The binder covered a β-sheet face of the small ribosomal subunit protein uS17c, together with the loops beside it. Valine and isoleucine side chains lay exposed on this surface among lysines and arginines.

Target sequence: MKPVVGIVVSNKMQKSVVVAVDRLFHNKVYNRYVKRTSKFMAHDETDDCNIGDRVRLDPSRPLSKNKHWVVAEVLRRAKMYVPPSAATASSELGSTAQQAATKSSA

The starting design, a helical minibinder of 94 residues: SEELEARERELLRNMRFVLRELEEDGAMSYDDVKDMSVLDRGIAILRGYYLNRLDFSEEEFDDVMATVERKYPSKEALIEFMANFFEGVEEMAQ

Folding the sequences together gives this model.
Amino acid sequence: MKPVVGIVVSNKMQKSVVVAVDRLFHNKVYNRYVKRTSKFMAHDETDDCNIGDRVRLDPSRPLSKNKHWVVAEVLRRAKMYVPPSAATASSELGSTAQQAATKSSA
Amino acid sequence: SEELEARERELLRNMRFVLRELEEDGAMSYDDVKDMSVLDRGIAILRGYYLNRLDFSEEEFDDVMATVERKYPSKEALIEFMANFFEGVEEMAQ
Repeated sequence: MKPVVGIVVSNKMQKSVVVAVDRLFHNKVYNRYVKRTSKFMAHDETDDCNIGDRVRLDPSRPLSKNKHWVVAEVLRRAKMYVPPSAATASSELGSTAQQAATKSSA
Repeated sequence: SEELEARERELLRNMRFVLRELEEDGAMSYDDVKDMSVLDRGIAILRGYYLNRLDFSEEEFDDVMATVERKYPSKEALIEFMANFFEGVEEMAQ
């Protein structure tokens, strides 16, 4: 069993998430690929996943009848509102030498 | 505002992929949503995705939507959420 990547689509149950994972199914008869979306129930120990998060699921021992996966890593959080100044501030922190270089105008 | 318009255009672009897949499934058409606002169209397509691709019941989707609206209570936040969600669906499909 290999790790899979998907999108959290439900987090209604405590410490459990439903994750949508696309699979490409190769139809050898027609030599075509058909996309299928599967739902995986996964354990989220921290109960910190949000709908829309992109996560990696690792296979696990059966934790319940339908839960054989764990959330191993959140690869991308669902969009948090990040003010443009916060992103710019990270860049501007790299140019905080600006204070040292332009002391007179401060 | 310019940021809202940019978010709305991103949502419009990203929802086209999902809408096309729903149209191919026979679950929804552009005519069903063409007269809706950007926000309402996004919600309708999100609902279609959950009910038809993820096989959620209407009750299960209502629970999901209630959770989303609680976390993203403003129009801007919800539009941004949906734009990112549909982007993720398209990326997953590629």

All structures and binding effects described here were predicted by computer, and none was measured at the bench. Each step made substitutions in the current lead, the best binder so far, which at first was the starting design.

The first step combined Phe56→Gly and Phe81→Thr. Phe56, in a binder loop, had rested on the target's Val9, Ser10 and Lys39, and Phe81, in helix 4, on its Ile51. The variant seemed, by prediction, to bind less strongly than the current lead and was dropped. Gly56 only grazed Lys39, and Thr81 had no steady partner. Lost aromatic packing was the likely cost, though neither ring could be singled out.

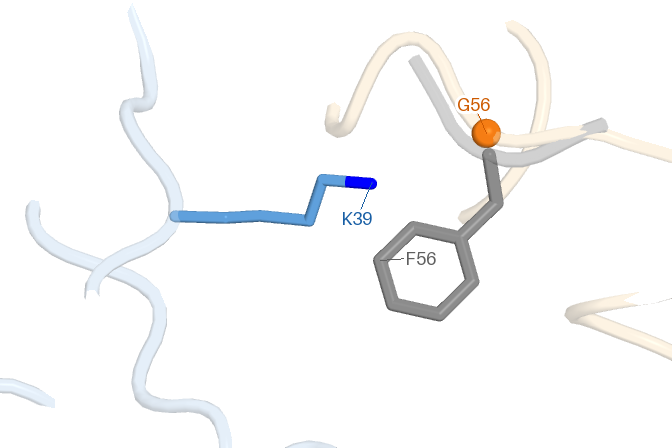
Phe56→Gly near target Lys39, with the old binder laid onto the new pose, the old side chain gray, the new residue orange and target residues blue. Dashes in these pictures mark polar contacts in a single prediction; the description keeps to bonds found in a majority of the models.

Next came Phe17→Leu in helix 1 and Glu87→Asn in helix 4, where the old residues had brushed target Lys35 and Arg76, respectively. The computed effect on binding was null, and the lead stood. Both replacements stayed just as marginal, suggesting that these side chains contributed little.

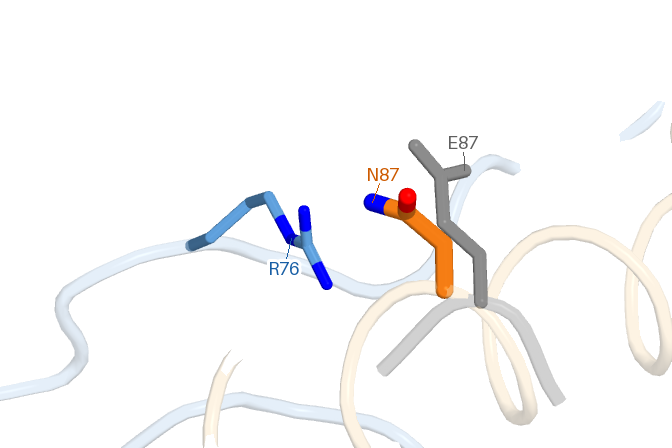
Glu87→Asn beside target Arg76.

Step three made Arg53→Pro and Leu54→Val in helix 2. Arg53 had sat near the like charge of target Lys35, while Leu54 had touched target Val9 and Thr37 and made a backbone hydrogen bond to Lys39. Should both be made, the prediction ran, recognition would continue essentially unaltered, so neither was kept. Pro53 met Thr37, Val54 met Val9 and Lys39, and binder Asp55 took over the backbone bond, perhaps balancing the exchange.

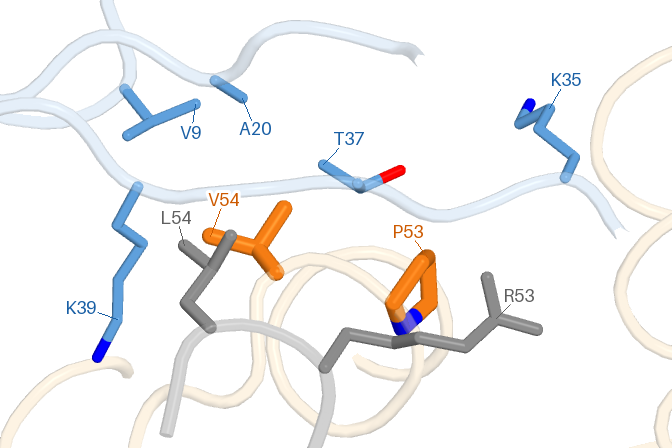
Leu54→Val and Arg53→Pro with target Val9, Lys35, Thr37 and Lys39.

Step four paired Arg53→Leu, near target Lys35, with Phe56→Met, replacing the ring on target Val9, Ser10 and Lys39. Placed in the current lead, they left modelled binding about where it was and were set aside. Leu53 skimmed target Thr37, and Met56 held only Lys39. Binder Val64 now covered Ser10, which may have compensated.

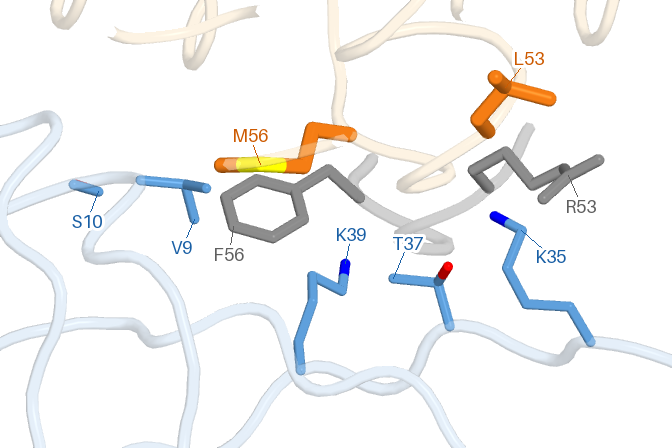
Phe56→Met and Arg53→Leu with target Val9, Ser10, Lys35, Thr37 and Lys39.

Glu3→Asp in helix 1 and Glu87→Asp then shortened two acids that had scarcely reached target Pro84 and Arg76. This variant appeared in the prediction to bind about as strongly as the lead, which stayed. Asp3 hydrogen-bonded to target Tyr81, and Asp87 formed a salt bridge with Arg76. Such polar pairs may gain little where water competes for both partners.

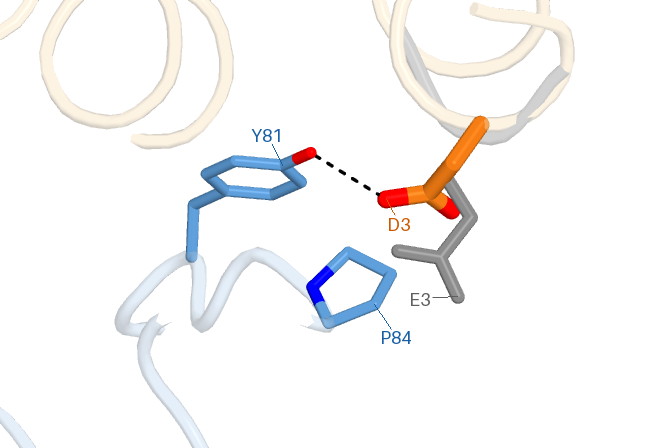
Glu3→Asp near target Tyr81 and Pro84, with the old binder laid onto the new pose.

Step six tried Arg53→Tyr, beside target Lys35, and Val64→Ile in helix 3, where valine had lightly touched target Val9, Ser10 and Ile51. The predicted effect was neutral, and neither was retained. Tyr53 hardly reached target Thr37, and Ile64 remained loosely engaged, so the added bulk apparently found little to grip.

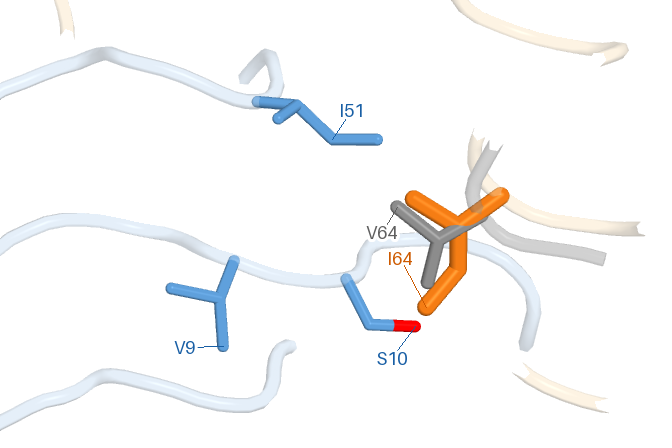
Val64→Ile with target Val9, Ser10 and Ile51.

Asp35→Gly altered a loop residue with no steady target contact, while Glu80→Gln altered a helix 4 residue lying against target Lys79. With both made, recognition was expected to continue much as before, and the lead was unchanged. Gly35 remained unengaged and Gln80 still lay against Lys79, hinting that the negative charge there was dispensable.

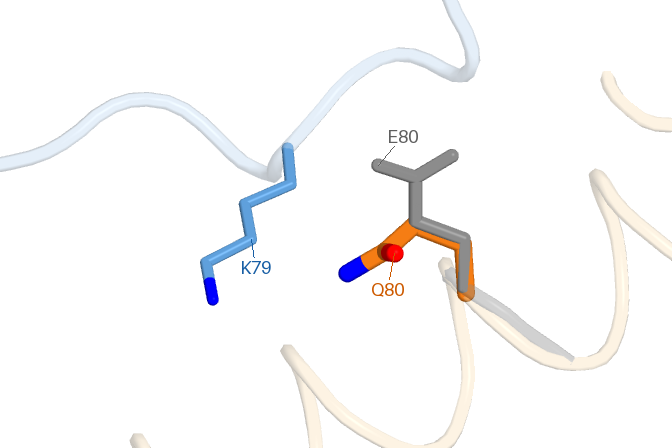
Glu80→Gln beside target Lys79, with the old binder laid onto the new pose.

Step eight joined Glu21→Tyr, at a helix 1 salt bridge to target Lys35, to Val64→Ile, at the loose contact with target Val9, Ser10 and Ile51. Together they left predicted binding roughly in place and were not adopted. Tyr21 leaned on Lys35 and hydrogen-bonded to target Asp22. Ile64 settled on Ser10 as binder Phe56 left it, so contacts seem to have been traded rather than added.

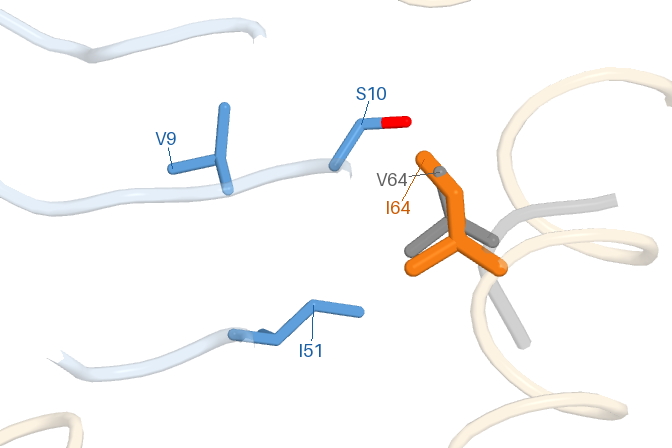
Val64→Ile among target Val9, Ser10 and Ile51.

Asp63→Ala and Val64→Ala followed in helix 3. Asp63 had formed a salt bridge with target Lys12, and Val64 had skirted target Val9, Ser10 and Ile51. The modelled variant seemed to bind about as well as the lead, which remained. Ala63 lost the bridge and Ala64 made only glancing contact, implying that neither original side chain was essential.

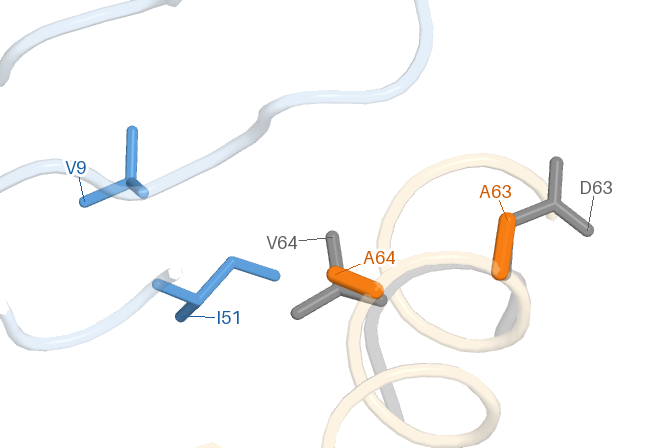
Val64→Ala and Asp63→Ala with target Val9 and Ile51, the old binder laid onto the new pose.

Step ten made Phe17→Tyr, at the fringe of target Lys35, and Met92→Asn in helix 4, where methionine had spanned target Gly6, Ile7, Ala20, Val21 and Asp22. The computed effect was null, and the pair was left behind. Asn92 kept only Gly6 and Ile7, but Tyr17 gained a hydrogen bond to Lys35 that may have offset the loss.

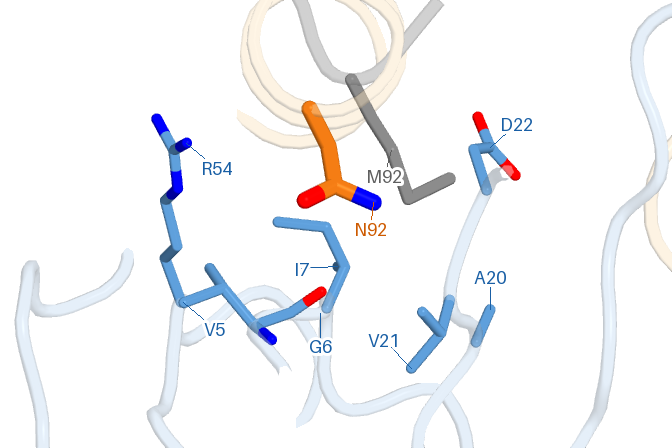
Met92→Asn with target Gly6, Ile7, Ala20, Val21 and Asp22.

Glu80→Gln, at the contact with target Lys79, returned alongside Glu90→Arg, at a helix 4 position without a steady partner. Were both made, predicted recognition would stay about the same, so the lead held. Gln80 shifted onto target Tyr81 and Arg90 stayed free, apparently an even exchange.

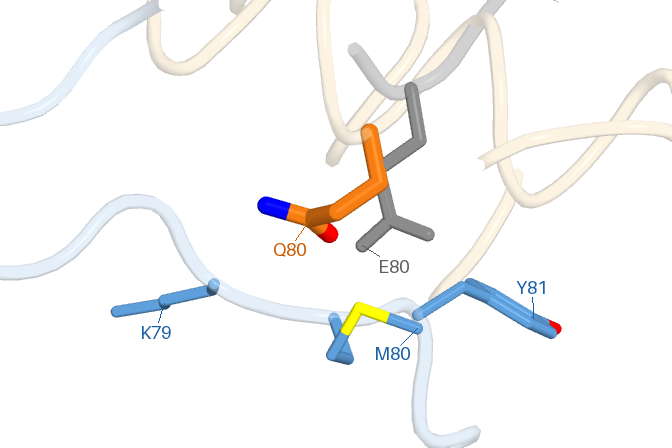
Glu80→Gln with target Lys79, Met80 and Tyr81.

Step twelve introduced Glu76→Thr and Gly88→Leu in helix 4. Glu76 had lacked any steady contact, and Gly88 had only just reached target Ile7. Placed in the current lead, the pair shifted predicted binding favorably, and this variant became the lead. Leu88 nestled against target Ile7, Arg54 and Arg76. Thr76 found no partner, although nearby binder Tyr72 and Pro73 now met target Tyr81. Leucine probably filled space that glycine had left empty, since the carbon stems of arginines can also support hydrophobic packing, but it was not tested alone.

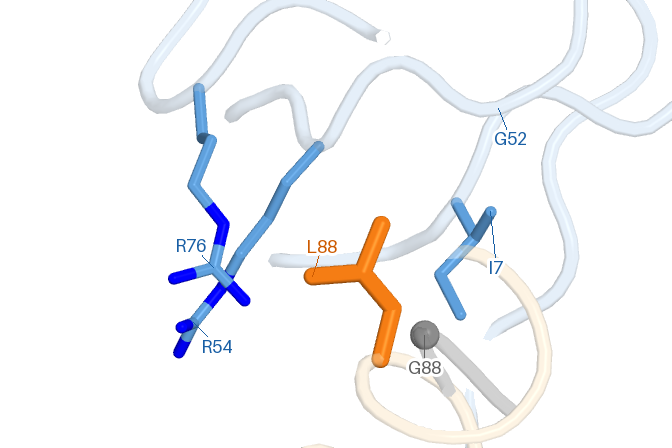
Gly88→Leu with target Ile7, Gly52, Arg54 and Arg76.

On that lead, Ala77→Leu and Phe85→Tyr changed helix 4 again. Ala77 had touched target Tyr81, and Phe85 target Ile7 and Val9. The variant appeared, as computed, to bind less strongly and was discarded. Tyr85 exchanged Val9 for target Gly52, and Leu77 kept Tyr81 while binder Tyr72, Pro73 and Ser74 lost it. The hydroxyl may have suited the nonpolar patch poorly, or leucine may have displaced its neighbors.

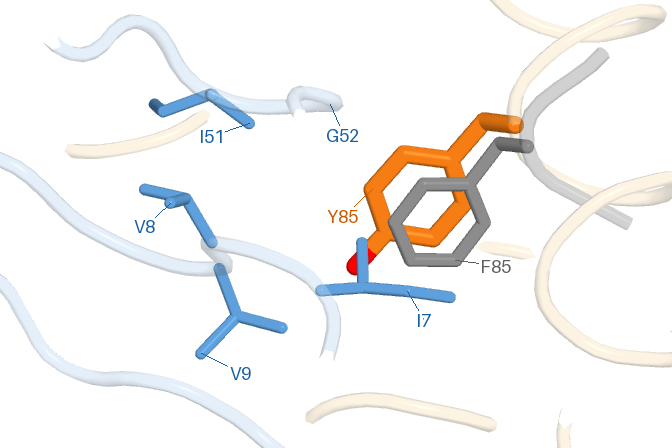
Phe85→Tyr with target Ile7, Val9, Ile51 and Gly52.

Step fourteen combined Leu54→Asp with Val68→Met in helix 3. Leu54 had covered target Val9 and Thr37, with a backbone bond to Lys39, and Val68 had rested on target Ile51. The predicted effect was strongly unfavorable, and the lead stood. The binder could not be placed with confidence, so new contacts could not be read. Burying a charge against Val9 was one plausible cause.

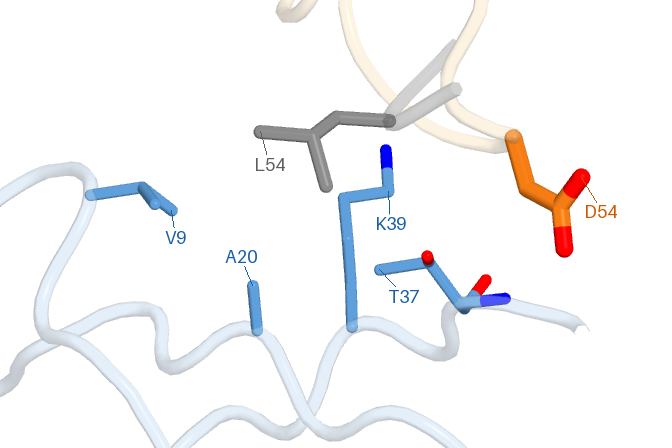
Leu54→Asp with target Val9, Ala20, Thr37 and Lys39, the variant laid onto the earlier design's pose.

Arg53→Thr came next, with Glu69→Arg in helix 3. In this lead Arg53 had grazed target Thr37, and Glu69 had no steady partner. Should both be made, recognition was predicted to improve, and both were carried forward. Thr53 sat against Thr37, and binder Asp55 gained a backbone hydrogen bond to target Lys39. Yet the Pro53 variant had made those contacts without benefit, so they did not fully explain the gain.

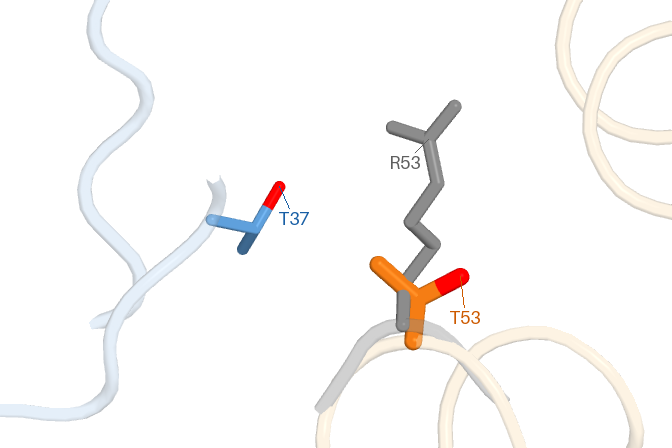
Arg53→Thr beside target Thr37.

Step sixteen made Leu88→Trp and Ala93→Glu in helix 4. Leu88 had lain on target Ile7 and Arg76, and Ala93 on target Lys35. In the current lead, these shifted modelled binding sharply for the worse and were rejected. Trp88 kept both partners and added target Arg54, while Glu93 pressed against Lys35 and the like charge of target Asp22. Repulsion between the acids, an oversized ring, or both could have been responsible.

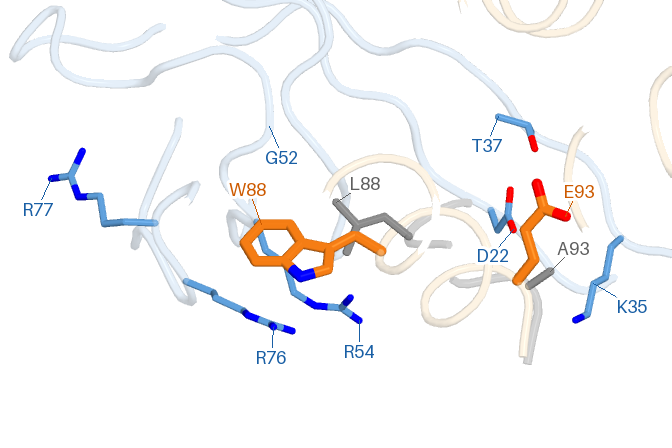
Leu88→Trp and Ala93→Glu with target Asp22, Lys35, Arg54 and Arg76.

Met28→Leu, at a loop position without steady target contact, was then paired with Glu80→Val, where glutamate by now formed a salt bridge with target Lys79. By prediction, the variant seemed to bind more strongly, and it became the current lead. Leu28 stayed unengaged, Val80 lay against target Lys79 and Tyr81, and binder Lys71 and Tyr72 reached target Met80. A compact nonpolar group may have suited this target loop better than a charge did.

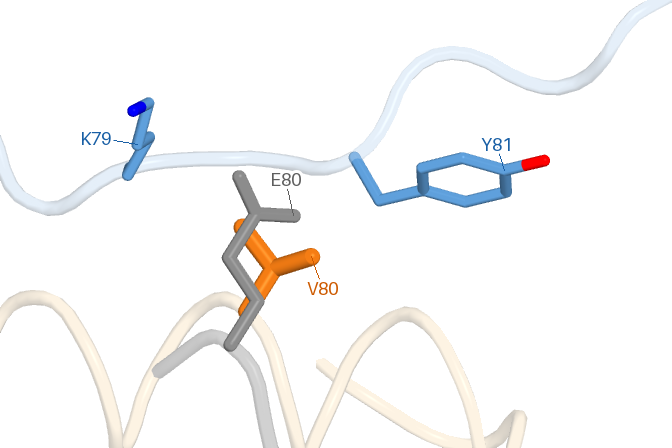
Glu80→Val with target Lys79 and Tyr81.

Step eighteen tried Thr67→Glu in helix 3 and Phe85→Ile. Thr67 had touched target Ile51, and Phe85 target Ile7, Val9 and Gly52. The computed effect was unfavorable, and neither was kept. Glu67 still met Ile51, but Ile85 made only faint contacts. Isoleucine probably lacked the ring's reach, and a charge beside Ile51 may have added to the cost.

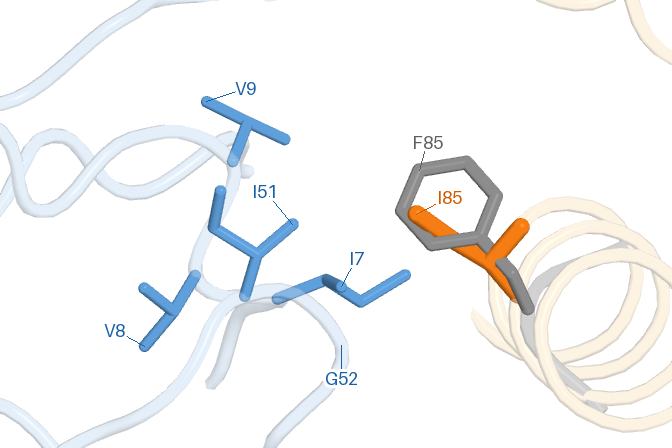
Phe85→Ile with target Ile7, Val9, Ile51 and Gly52.

Val80→Met and Met92→Lys replaced the valine on target Lys79 and Tyr81 and the methionine across target Ile7, Ala20, Val21 and Asp22. With both made, recognition was expected to deteriorate greatly, and the lead stayed. The binder's new Met80 kept both partners and also touched the target's own Met80. Lys92 formed a salt bridge with Asp22 but left Ala20 and Val21. Since the Asn92 variant had lost those contacts without evident harm, a partly buried charge, or extra bulk at binder position 80, seemed the likelier cause.

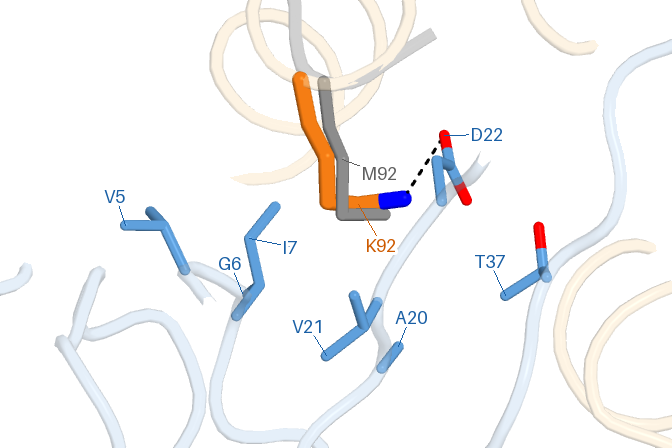
Met92→Lys with target Ile7, Ala20, Val21 and Asp22.

The best design overall carried Met28→Leu, Arg53→Thr, Glu69→Arg, Glu76→Thr, Glu80→Val and Gly88→Leu. It was predicted to bind far better than the starting design, and its interface was modelled with confidence.

Final sequence: SEELEARERELLRNMRFVLRELEEDGALSYDDVKDMSVLDRGIAILRGYYLNTLDFSEEEFDDVMATVRRKYPSKTALIVFMANFFELVEEMAQ

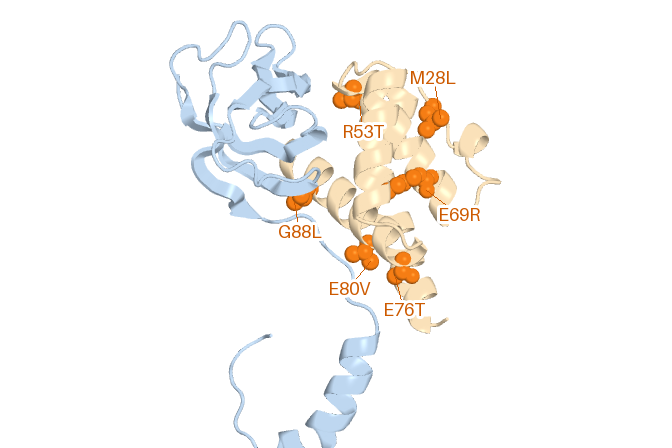
The final complex, with the target pale blue, the binder pale orange and the side chains that differ from the start as orange spheres.

The predictions favored a binder that covered the target's Ile7, Val9 and Ile51 with well-fitted, largely nonpolar side chains. Binder Tyr50, Leu54 and Phe56 gathered around Val9, Thr67, Val68 and Phe81 around Ile51, and Phe85, Leu88, Val89 and Met92 around Ile7. The preferred binder kept phenylalanine at 85 and had leucine at 88, threonine at 53 against target Thr37, and valine at 80 against target Lys79 and Tyr81. Binder Glu21, Asp63 and Glu91 supplied salt bridges around this core, though the first two appeared replaceable and extra polar contacts brought little.

Because substitutions came in pairs, advice on any single position remained an inference. With that caution, the predictions argued against stripping the rings from binder positions 56 and 81 together, against tyrosine or isoleucine at 85, and possibly against bulkier residues at 80 and 88. Above all, they disfavored new charges on closely packed sites: each of the largest predicted losses included one, at binder position 54, 92 or 93.